# Designing a minibinder against a PH domain-containing protein

The starting design was a helical minibinder of 66 residues, modelled against the helices, strands and loops of a PH domain-containing protein. Structures were predicted and outcomes judged by a computed score, with nothing measured in a laboratory.

Target sequence: MSRDERDEWLGSFLTQMEVSRLESVSVLVSSRRALGLVALLESWHSHVVRISGELDLPGSDRTAWGAYDLIAALALRSLLARGLENAEPSSLGGFKRALNDVDSRFREFTEYDESGVVRRIDSEGRPSDEWWWDRIPSSGPIRREIEQINHSSDSGHD

Starting design: MRRLSNEEFRRRMKRLFRENEDDKNVSLRDILRKLNEETGRRFSDSFIEETSDDALVAMVAAMIRR

Here is the predicted structure of the unmutated complex.
């Protein structure tokens, strides 16, 4: 996704004034680093677009993202949820609409993870209200790798 | 050599971050590449290369703080 496409997407939900207000809202990500809510939103958007664009790639394509790349994206979404707690609700209108746009895209190419395999691969005991941890891509290279990991763990068969 | 569990993987990741968090000469991408070498390729090369610095920081923070 090009820089111009990202700027257009963000601008369709947030004015520059709204972005500026939200730039002061951040989440500590280490003892010395903080990230803003807008950066987290843009990162979630970028990750979802990348994953959705790879659904047709063959399993042999080494450039395609895999299971742990999905885990990383979901963890980023969890951090975004924690960061929302730091903002005034009245300042979040356009931000929440943008977030819902990305979340809806994620829901479109995923399905409910009946066996809980994504949560098991993550192994961090994520909160039950973090619905994105209950989703698994319906197809594509990430789905196939998750199935391979789950098959190896579950069966032990040759 | 046996495959590391997710718990062992996370412990290794936490250790690498603690050892390098104050070293301005070590990038987060280098840490993730080293982690891939030590634990088997857990993250794709394209993820490490193409994900922004901000997203990598956020991702790792979210993966190791719990």
């Amino acid at each position: 996704m090009s820089r111009d496409e990202r700027d257009e997407w963000l601008g369709s939900f947030l004015t520059q004034m709204e972005v500026s207000r939200l730039e002061s809202v951040s989440v500590l990500v280490s003892s010395r680093r903080a990230l803003g809510l807008v950066a987290l939103l843009e990162s979630w958007h970028s990750h979802v677009v990348r994953i959705s664009g790879e659904l047709d790639l063959p399993g042999s394509d080494r450039t395609a993202w895999g299971a742990y790349d999905l885990i990383a994206a979901l963890a980023l979404r969890s951090l975004l949820a924690r960061g929302l707690e730091n903002a005034e609700p009245s300042s979040l209108g356009g931000f929440k609409r943008a977030l819902n746009d990305v979340d809806s895209r994620f829901r479109e190419f995923t399905e409910y993870d009946e066996s809980g395999v994504v949560r098991r691969i993550d192994s961090e005991g994520r909160p039950s209200d973090e619905w994105w941890w209950d989703r698994i891509p319906s197809s594509g290279p990430i789905r196939r790798e998750i199935e391979q990991i789950n098959h190896s763990s579950d069966s032990g068969h040759d | 050599m046996r495959r590391l569990s997710n718990e062992e993987f996370r412990r290794r990741m936490k250790r690498l971050f603690r050892e390098n968090e104050d070293d301005k000469n070590v990038s987060l991408r280098d840490i993730l590449r080293k982690l891939n070498e030590e634990t088997g390729r857990r993250f794709s090369d394209s993820f490490i290369e193409e994900t922004s610095d901000d997203a990598l920081v956020a991702m790792v923070a979210a993966m190791i703080r719990r």

The binder's first helix lay near target Ile121, Asp122 and Glu124. The loop before its third helix crossed target Tyr68 and Asp69, and that helix faced target Arg50 and Trp65. Its fourth helix ran from target Leu35 and Val29 to Ala72 and Ala75. Each candidate was made by changing the current lead, the best binder so far.

1. R42P replaced a loop arginine that lay against target Tyr68 and hydrogen-bonded to it. The candidate came out behind in the prediction and was set aside. Proline still touched Tyr68 but made no hydrogen bond. That loss, or the constraint proline places on a backbone, may explain the result.

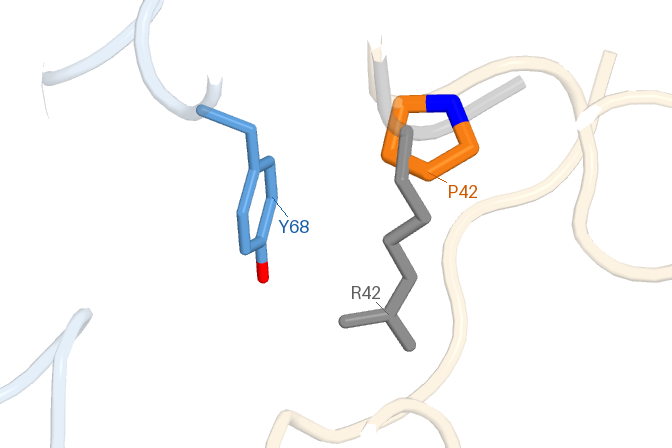
R42P beside target Tyr68, with the old side chain gray, the new one orange and the target blue. These views use one predicted model apiece and draw its polar contacts as dashes; some don't hold up in repeat predictions, and the text doesn't count them.

2. N6L and F47W were made together. In the first helix, Asn6 had hydrogen-bonded to target Tyr68 and the Ile121 backbone; in the third, Phe47 had rested against target Trp65, Asp69 and Ala72. Inferior by the score, the pair was dropped. Leucine touched the same neighbours without bonding, while tryptophan kept the ring's contacts and hydrogen-bonded to target His47. Either the lost bonds or the bulkier ring could have been responsible.

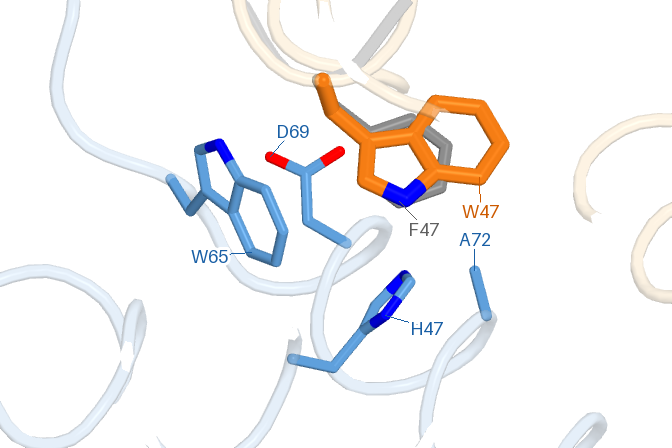
F47W among target His47, Trp65, Asp69 and Ala72.

3. E50V changed a third-helix glutamate that formed a salt bridge with target Arg50. The prediction put this candidate behind, and the starting design stayed. Valine only grazed target Arg50 and Trp65. A short, uncharged side chain was probably a poor partner for the arginine, and valine also tends to suit helices less well.

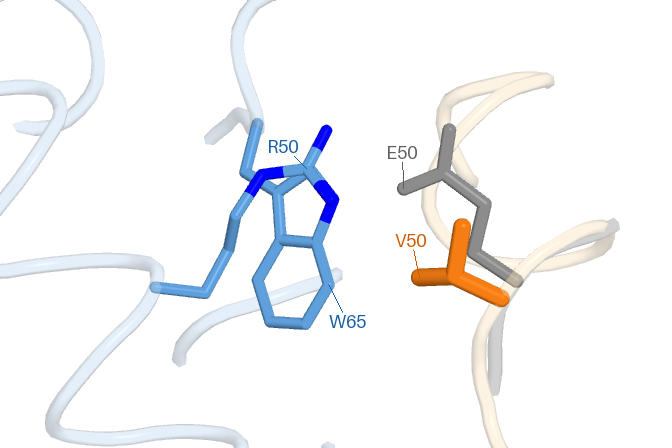
E50V near target Arg50 and Trp65.

4. F43R altered a loop residue lying against target Tyr68, and A55L a fourth-helix residue brushing target Ser43, His47 and Leu76. The candidate was far inferior by the score and was discarded. It could not be placed reliably on the target, so its contacts offered no explanation. Replacing a ring with a charge, or crowding a small space, might each have disturbed the fit.

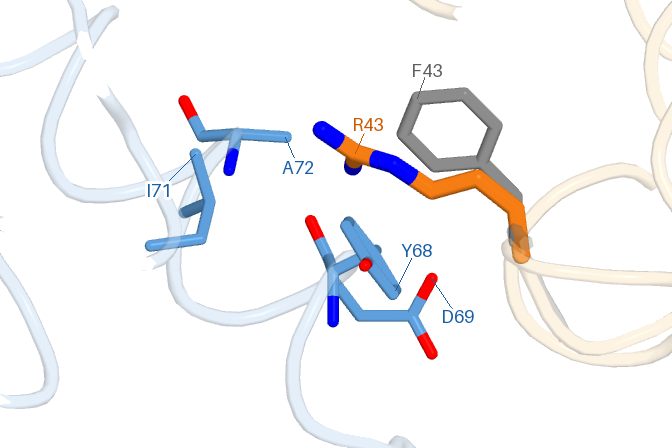
F43R, overlaid on the earlier design's pose, with target Tyr68, Asp69, Ile71 and Ala72.

5. F47Y added a hydroxyl to the ring lying against target Trp65, Asp69 and Ala72. This candidate came out far ahead in the prediction and became the current lead. Tyrosine kept those contacts and both touched and hydrogen-bonded to target His47. Elsewhere, binder Ala62 reached target Leu79, although hydrogen bonds to target Tyr68 and Arg50 disappeared. Tyrosine probably supplied a partner for the histidine with little extra bulk. Tryptophan had also bonded there, so that bond alone did not guarantee a gain.

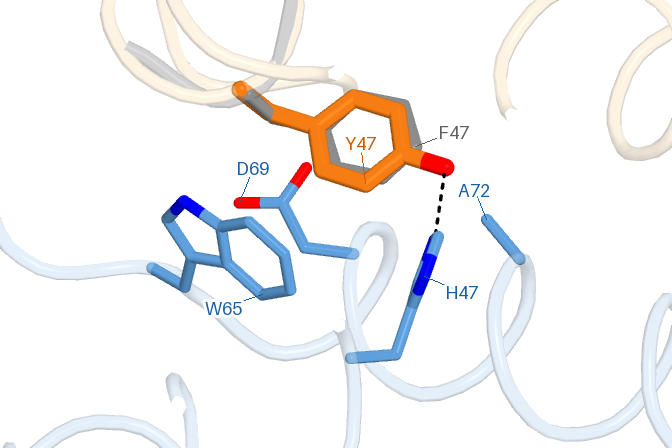
F47Y with target His47, Trp65, Asp69 and Ala72.

6. S44E replaced a loop serine whose backbone and side chain both hydrogen-bonded to target Asp69. The candidate fell far behind in the prediction and was not kept. No dependable arrangement of the complex emerged. A likely reason is that glutamate removed the hydroxyl donor and brought a negative charge up to the aspartate.

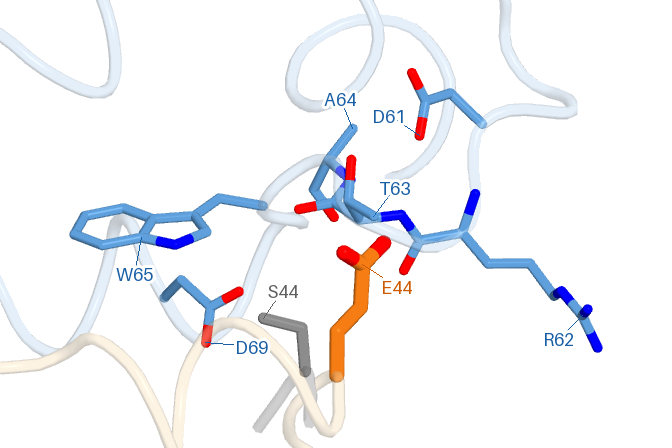
S44E, overlaid on the earlier design's pose, near target Arg62, Thr63, Trp65 and Asp69.

7. N6M came with V57A. Binder Asn6 by now only skimmed target Tyr68 and the stretch around Asp122, while Val57, in the fourth helix, touched target Val29 and Arg33. The pair was superior by the score, and both changes were carried forward. Methionine settled against Tyr68 and Asp122, alanine retained Arg33, and binder Ser46 regained its hydrogen bond to target Arg50. Methionine's flexible reach may have helped, but neither change was tested alone.

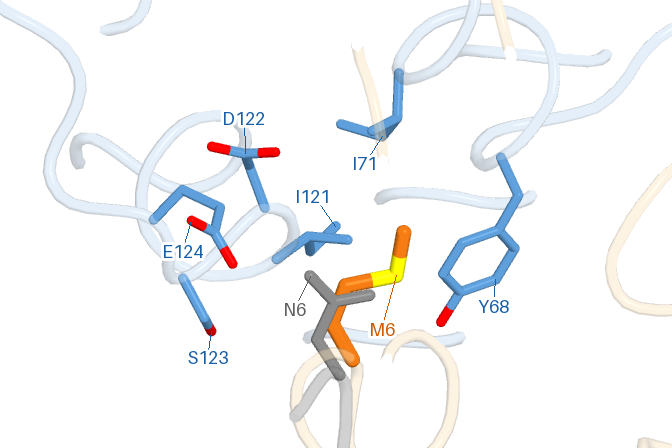
N6M near target Tyr68, Ile71, Ile121 and Asp122.

8. R42V and D54Y changed the loop arginine resting on target Tyr68 and a fourth-helix aspartate that touched target Leu35 and formed a salt bridge with Arg33. Far inferior by the score, the candidate was rejected. Valine still met Tyr68, and tyrosine reached target Leu35, Ala39 and the Gly36 backbone. However, the salt bridge vanished, and binder Ala57 and Ala58 lost target Arg33 and Leu76, respectively, suggesting a less well seated fourth helix.

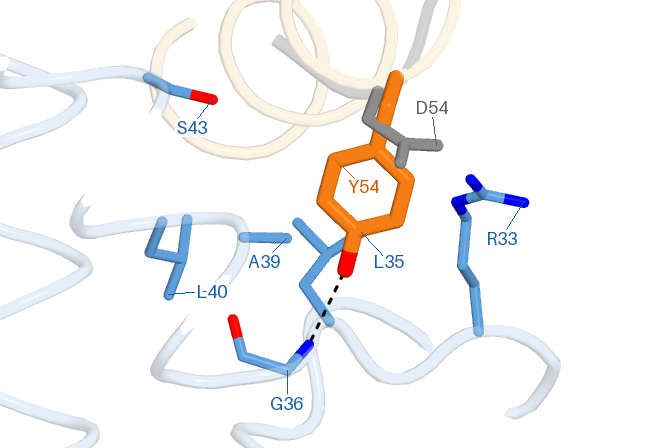
D54Y beside target Arg33, Leu35, Gly36 and Ala39.

9. M63L exchanged a fourth-helix methionine that lay against target Ile71 and Ala75. The candidate came out level in the prediction, so methionine stayed. Leucine retained only the Ala75 contact, which suggests some latitude in the shape of the hydrophobic side chain here.

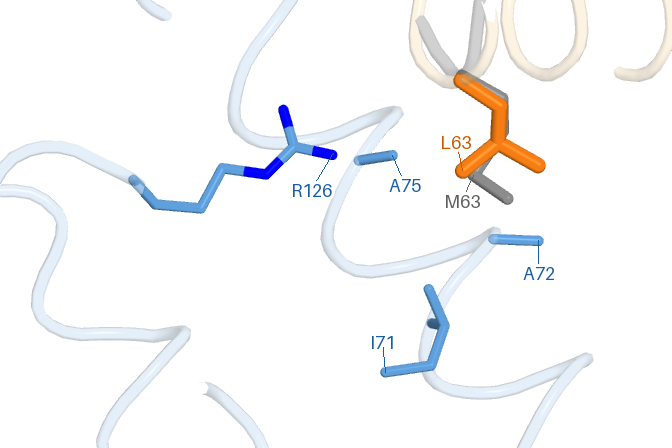
M63L with target Ile71, Ala72, Ala75 and Arg126.

10. R10N replaced a first-helix arginine that formed salt bridges with target Asp122 and Glu124 and bonded to the Asp122 backbone, close to the like charge of target Arg126. The change proved inferior by the score and was dropped. Asparagine made only a hydrogen bond to Glu124. Pairing with this acidic patch apparently outweighed any repulsion from Arg126.

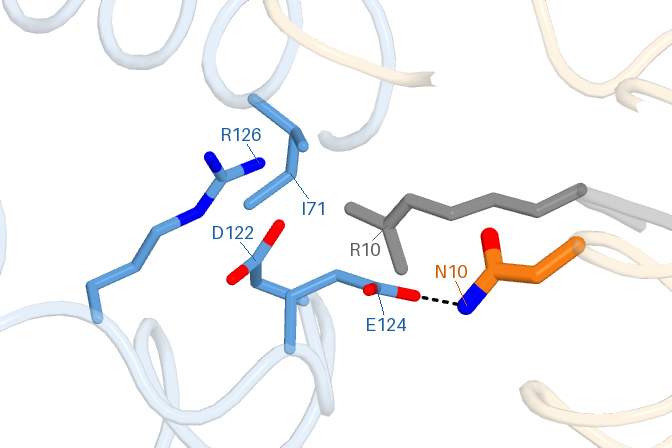
R10N near target Asp122, Glu124 and Arg126.

11. R3I changed a loop arginine that hydrogen-bonded to target Tyr68 and touched Ile149, while A57V restored valine beside target Arg33. The score was about even, and the current lead stood. Isoleucine made no lasting contact; valine touched target Val29, Arg33 and Leu35. Binder Met6 gained target Ile71, while binder Tyr47 lost target Ala72. The effects may have been small or may have cancelled.

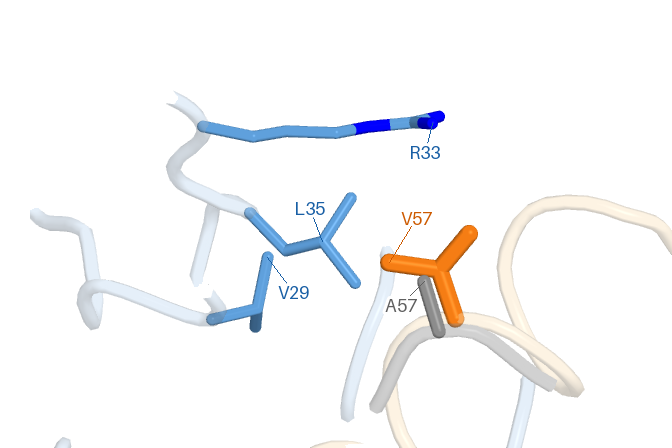
A57V with target Val29, Arg33 and Leu35.

12. Y47I replaced the tyrosine bonded to target His47, and D53N a fourth-helix aspartate that grazed target Arg33. This candidate finished far behind in the prediction and was discarded. Isoleucine touched target His47, Trp65 and Asp69 but lost the hydrogen bond and the Ala72 contact; asparagine had no consistent partner. Losing the ring and hydroxyl seems the likelier cause, given candidate 5, although D53N could have contributed.

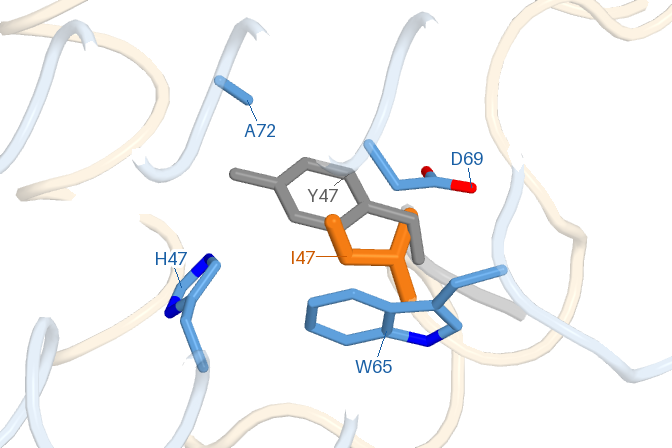
Y47I among target His47, Trp65, Asp69 and Ala72.

13. D53E lengthened the aspartate that lightly brushed target Arg33. The candidate was comparable by the score and was not adopted. Glutamate made the same glancing contact, so extra reach with the same charge seemed to add nothing.

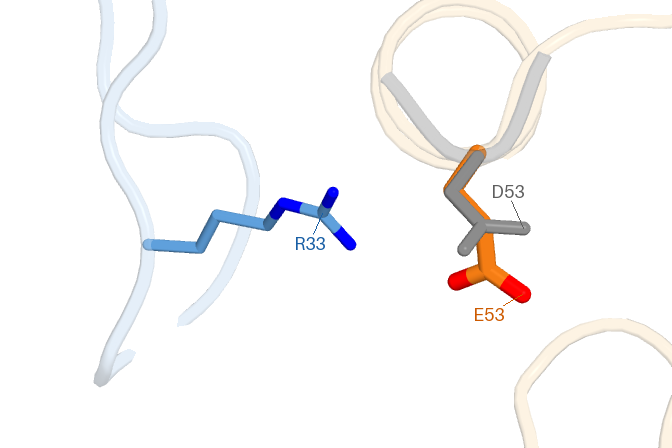
D53E beside target Arg33.

14. R3V and R66K changed arginines at opposite ends of the binder. The former had contacted target Tyr68 and Ile149, and the latter had formed a salt bridge with target Glu124. The prediction placed the candidate level with the current lead, which was retained. Neither replacement held a contact with the target, suggesting that these terminal interactions were dispensable.

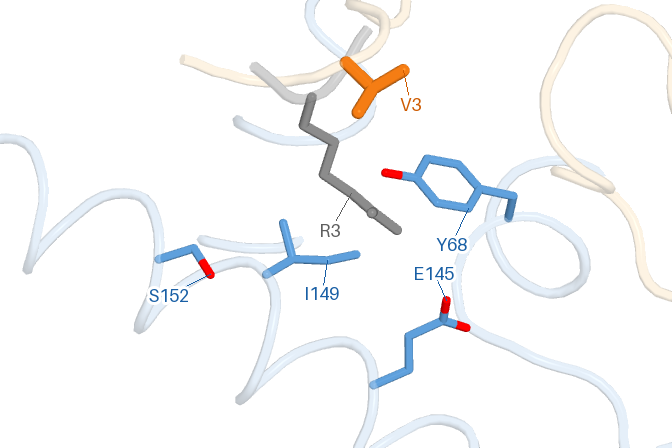
R3V with target Tyr68, Glu145, Ile149 and Ser152.

15. M6N and Y47F restored starting residues where methionine had touched target Tyr68 and Asp122 and tyrosine had bonded to target His47. The combination was inferior by the score and was left aside. Asparagine recovered its original hydrogen bonds, but phenylalanine lost His47, and binder Met63 lost target Ile71 and Ala75. The result was consistent with a useful tyrosine hydroxyl, without separating the two changes.

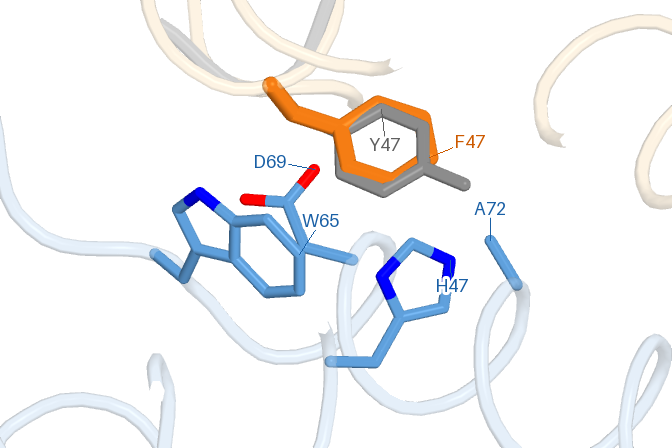
Y47F near target His47, Trp65, Asp69 and Ala72.

16. S44F replaced the serine bonded to target Asp69, and R66H the terminal arginine paired with target Glu124. The candidate came out far behind in the prediction, and neither change was kept. Phenylalanine lay against target Arg62, Ala64, Trp65 and Gly66, while histidine reached target Leu28, Leu79 and Arg82. These new contacts probably could not make up for the lost bonds to Asp69, a reading that also fits S44E.

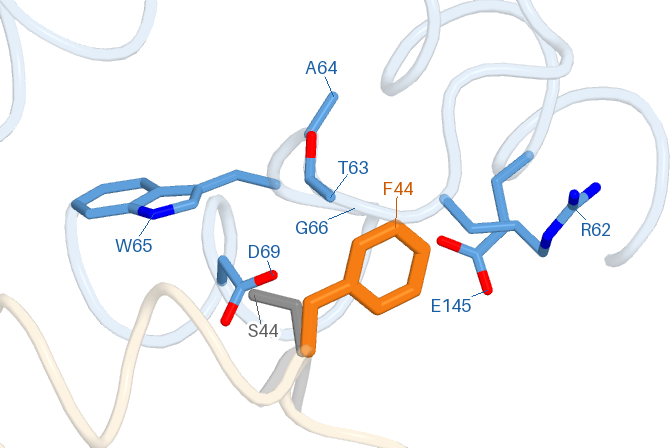
S44F among target Arg62, Ala64, Trp65, Gly66 and Asp69.

17. M1S changed the binder's first residue, which had no persistent contact with the target. By the score the candidate was essentially tied, leaving the current lead in place. Serine found no partner either, presumably because this position lay outside the interface.

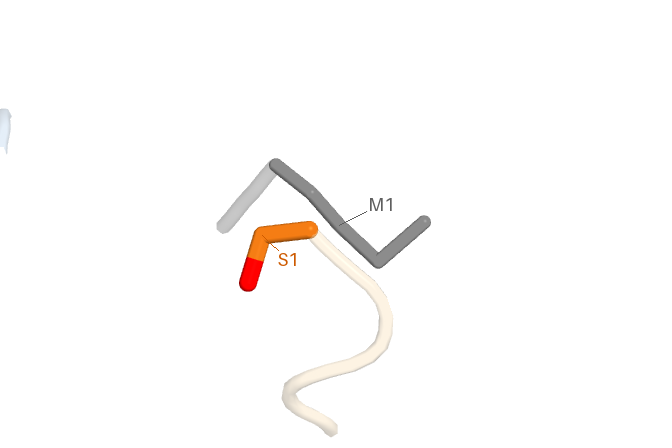
M1S, with no target residue close enough to draw.

18. R29K changed a second-helix residue with no regular target partner, and A62E a fourth-helix alanine touching target Ala75 and Leu79. The pair came out ahead in the prediction and became the current lead. Lysine remained unengaged. Glutamate kept alanine's contacts, touched target Ser78 and formed salt bridges with target Arg82 and Arg126. Binder Asp53 also paired with target Arg33, although binder Ser46 lost its bond to target Arg50 and binder Arg65 approached the like-charged Arg82. Matching the basic patch is the likeliest explanation, but A62E was never tested alone.

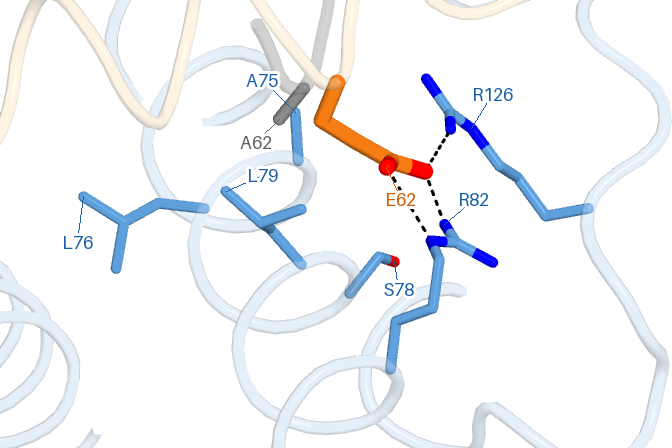
A62E with target Ala75, Ser78, Leu79, Arg82 and Arg126.

Candidate 18 was the best design overall, carrying N6M, R29K, F47Y, V57A and A62E. It was far superior to the starting design by the score, and its interface was predicted with confidence.

Final design: MRRLSMEEFRRRMKRLFRENEDDKNVSLKDILRKLNEETGRRFSDSYIEETSDDALAAMVAEMIRR

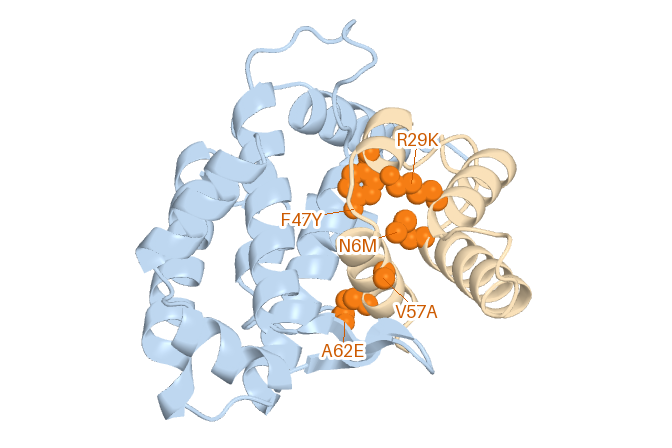
The final complex, with the target pale blue, the binder pale orange and side chains that differ from the start as orange spheres.

At the centre of the interface, the predictions favored tyrosine at binder position 47, lying against target Trp65, Asp69 and Ala72 and bonding to His47. They also favored a small hydrogen-bonding serine at position 44, facing target Asp69. Around this centre, the preferred designs matched charges: binder Arg10 with target Asp122 and Glu124, and binder Glu50 with target Arg50. Paired changes gave less direct support for binder Asp54 beside target Arg33, binder Glu62 beside target Arg82 and Arg126, and hydrophobic binder Met6 and Phe43 against target Tyr68.

The predictions left room for variation at the binder's ends, for either acid at 53, alanine or valine at 57, and methionine or leucine at 63. They argued against proline at 42, acidic or bulky residues at 44, and removing the charge at 10 or 50. On the evidence of paired changes only, isoleucine or tryptophan at 47, arginine at 43, tyrosine at 54 and leucine at 55 were also best avoided. Overall, they favored designs that matched the target's polar groups while preserving the central hydrogen bonds.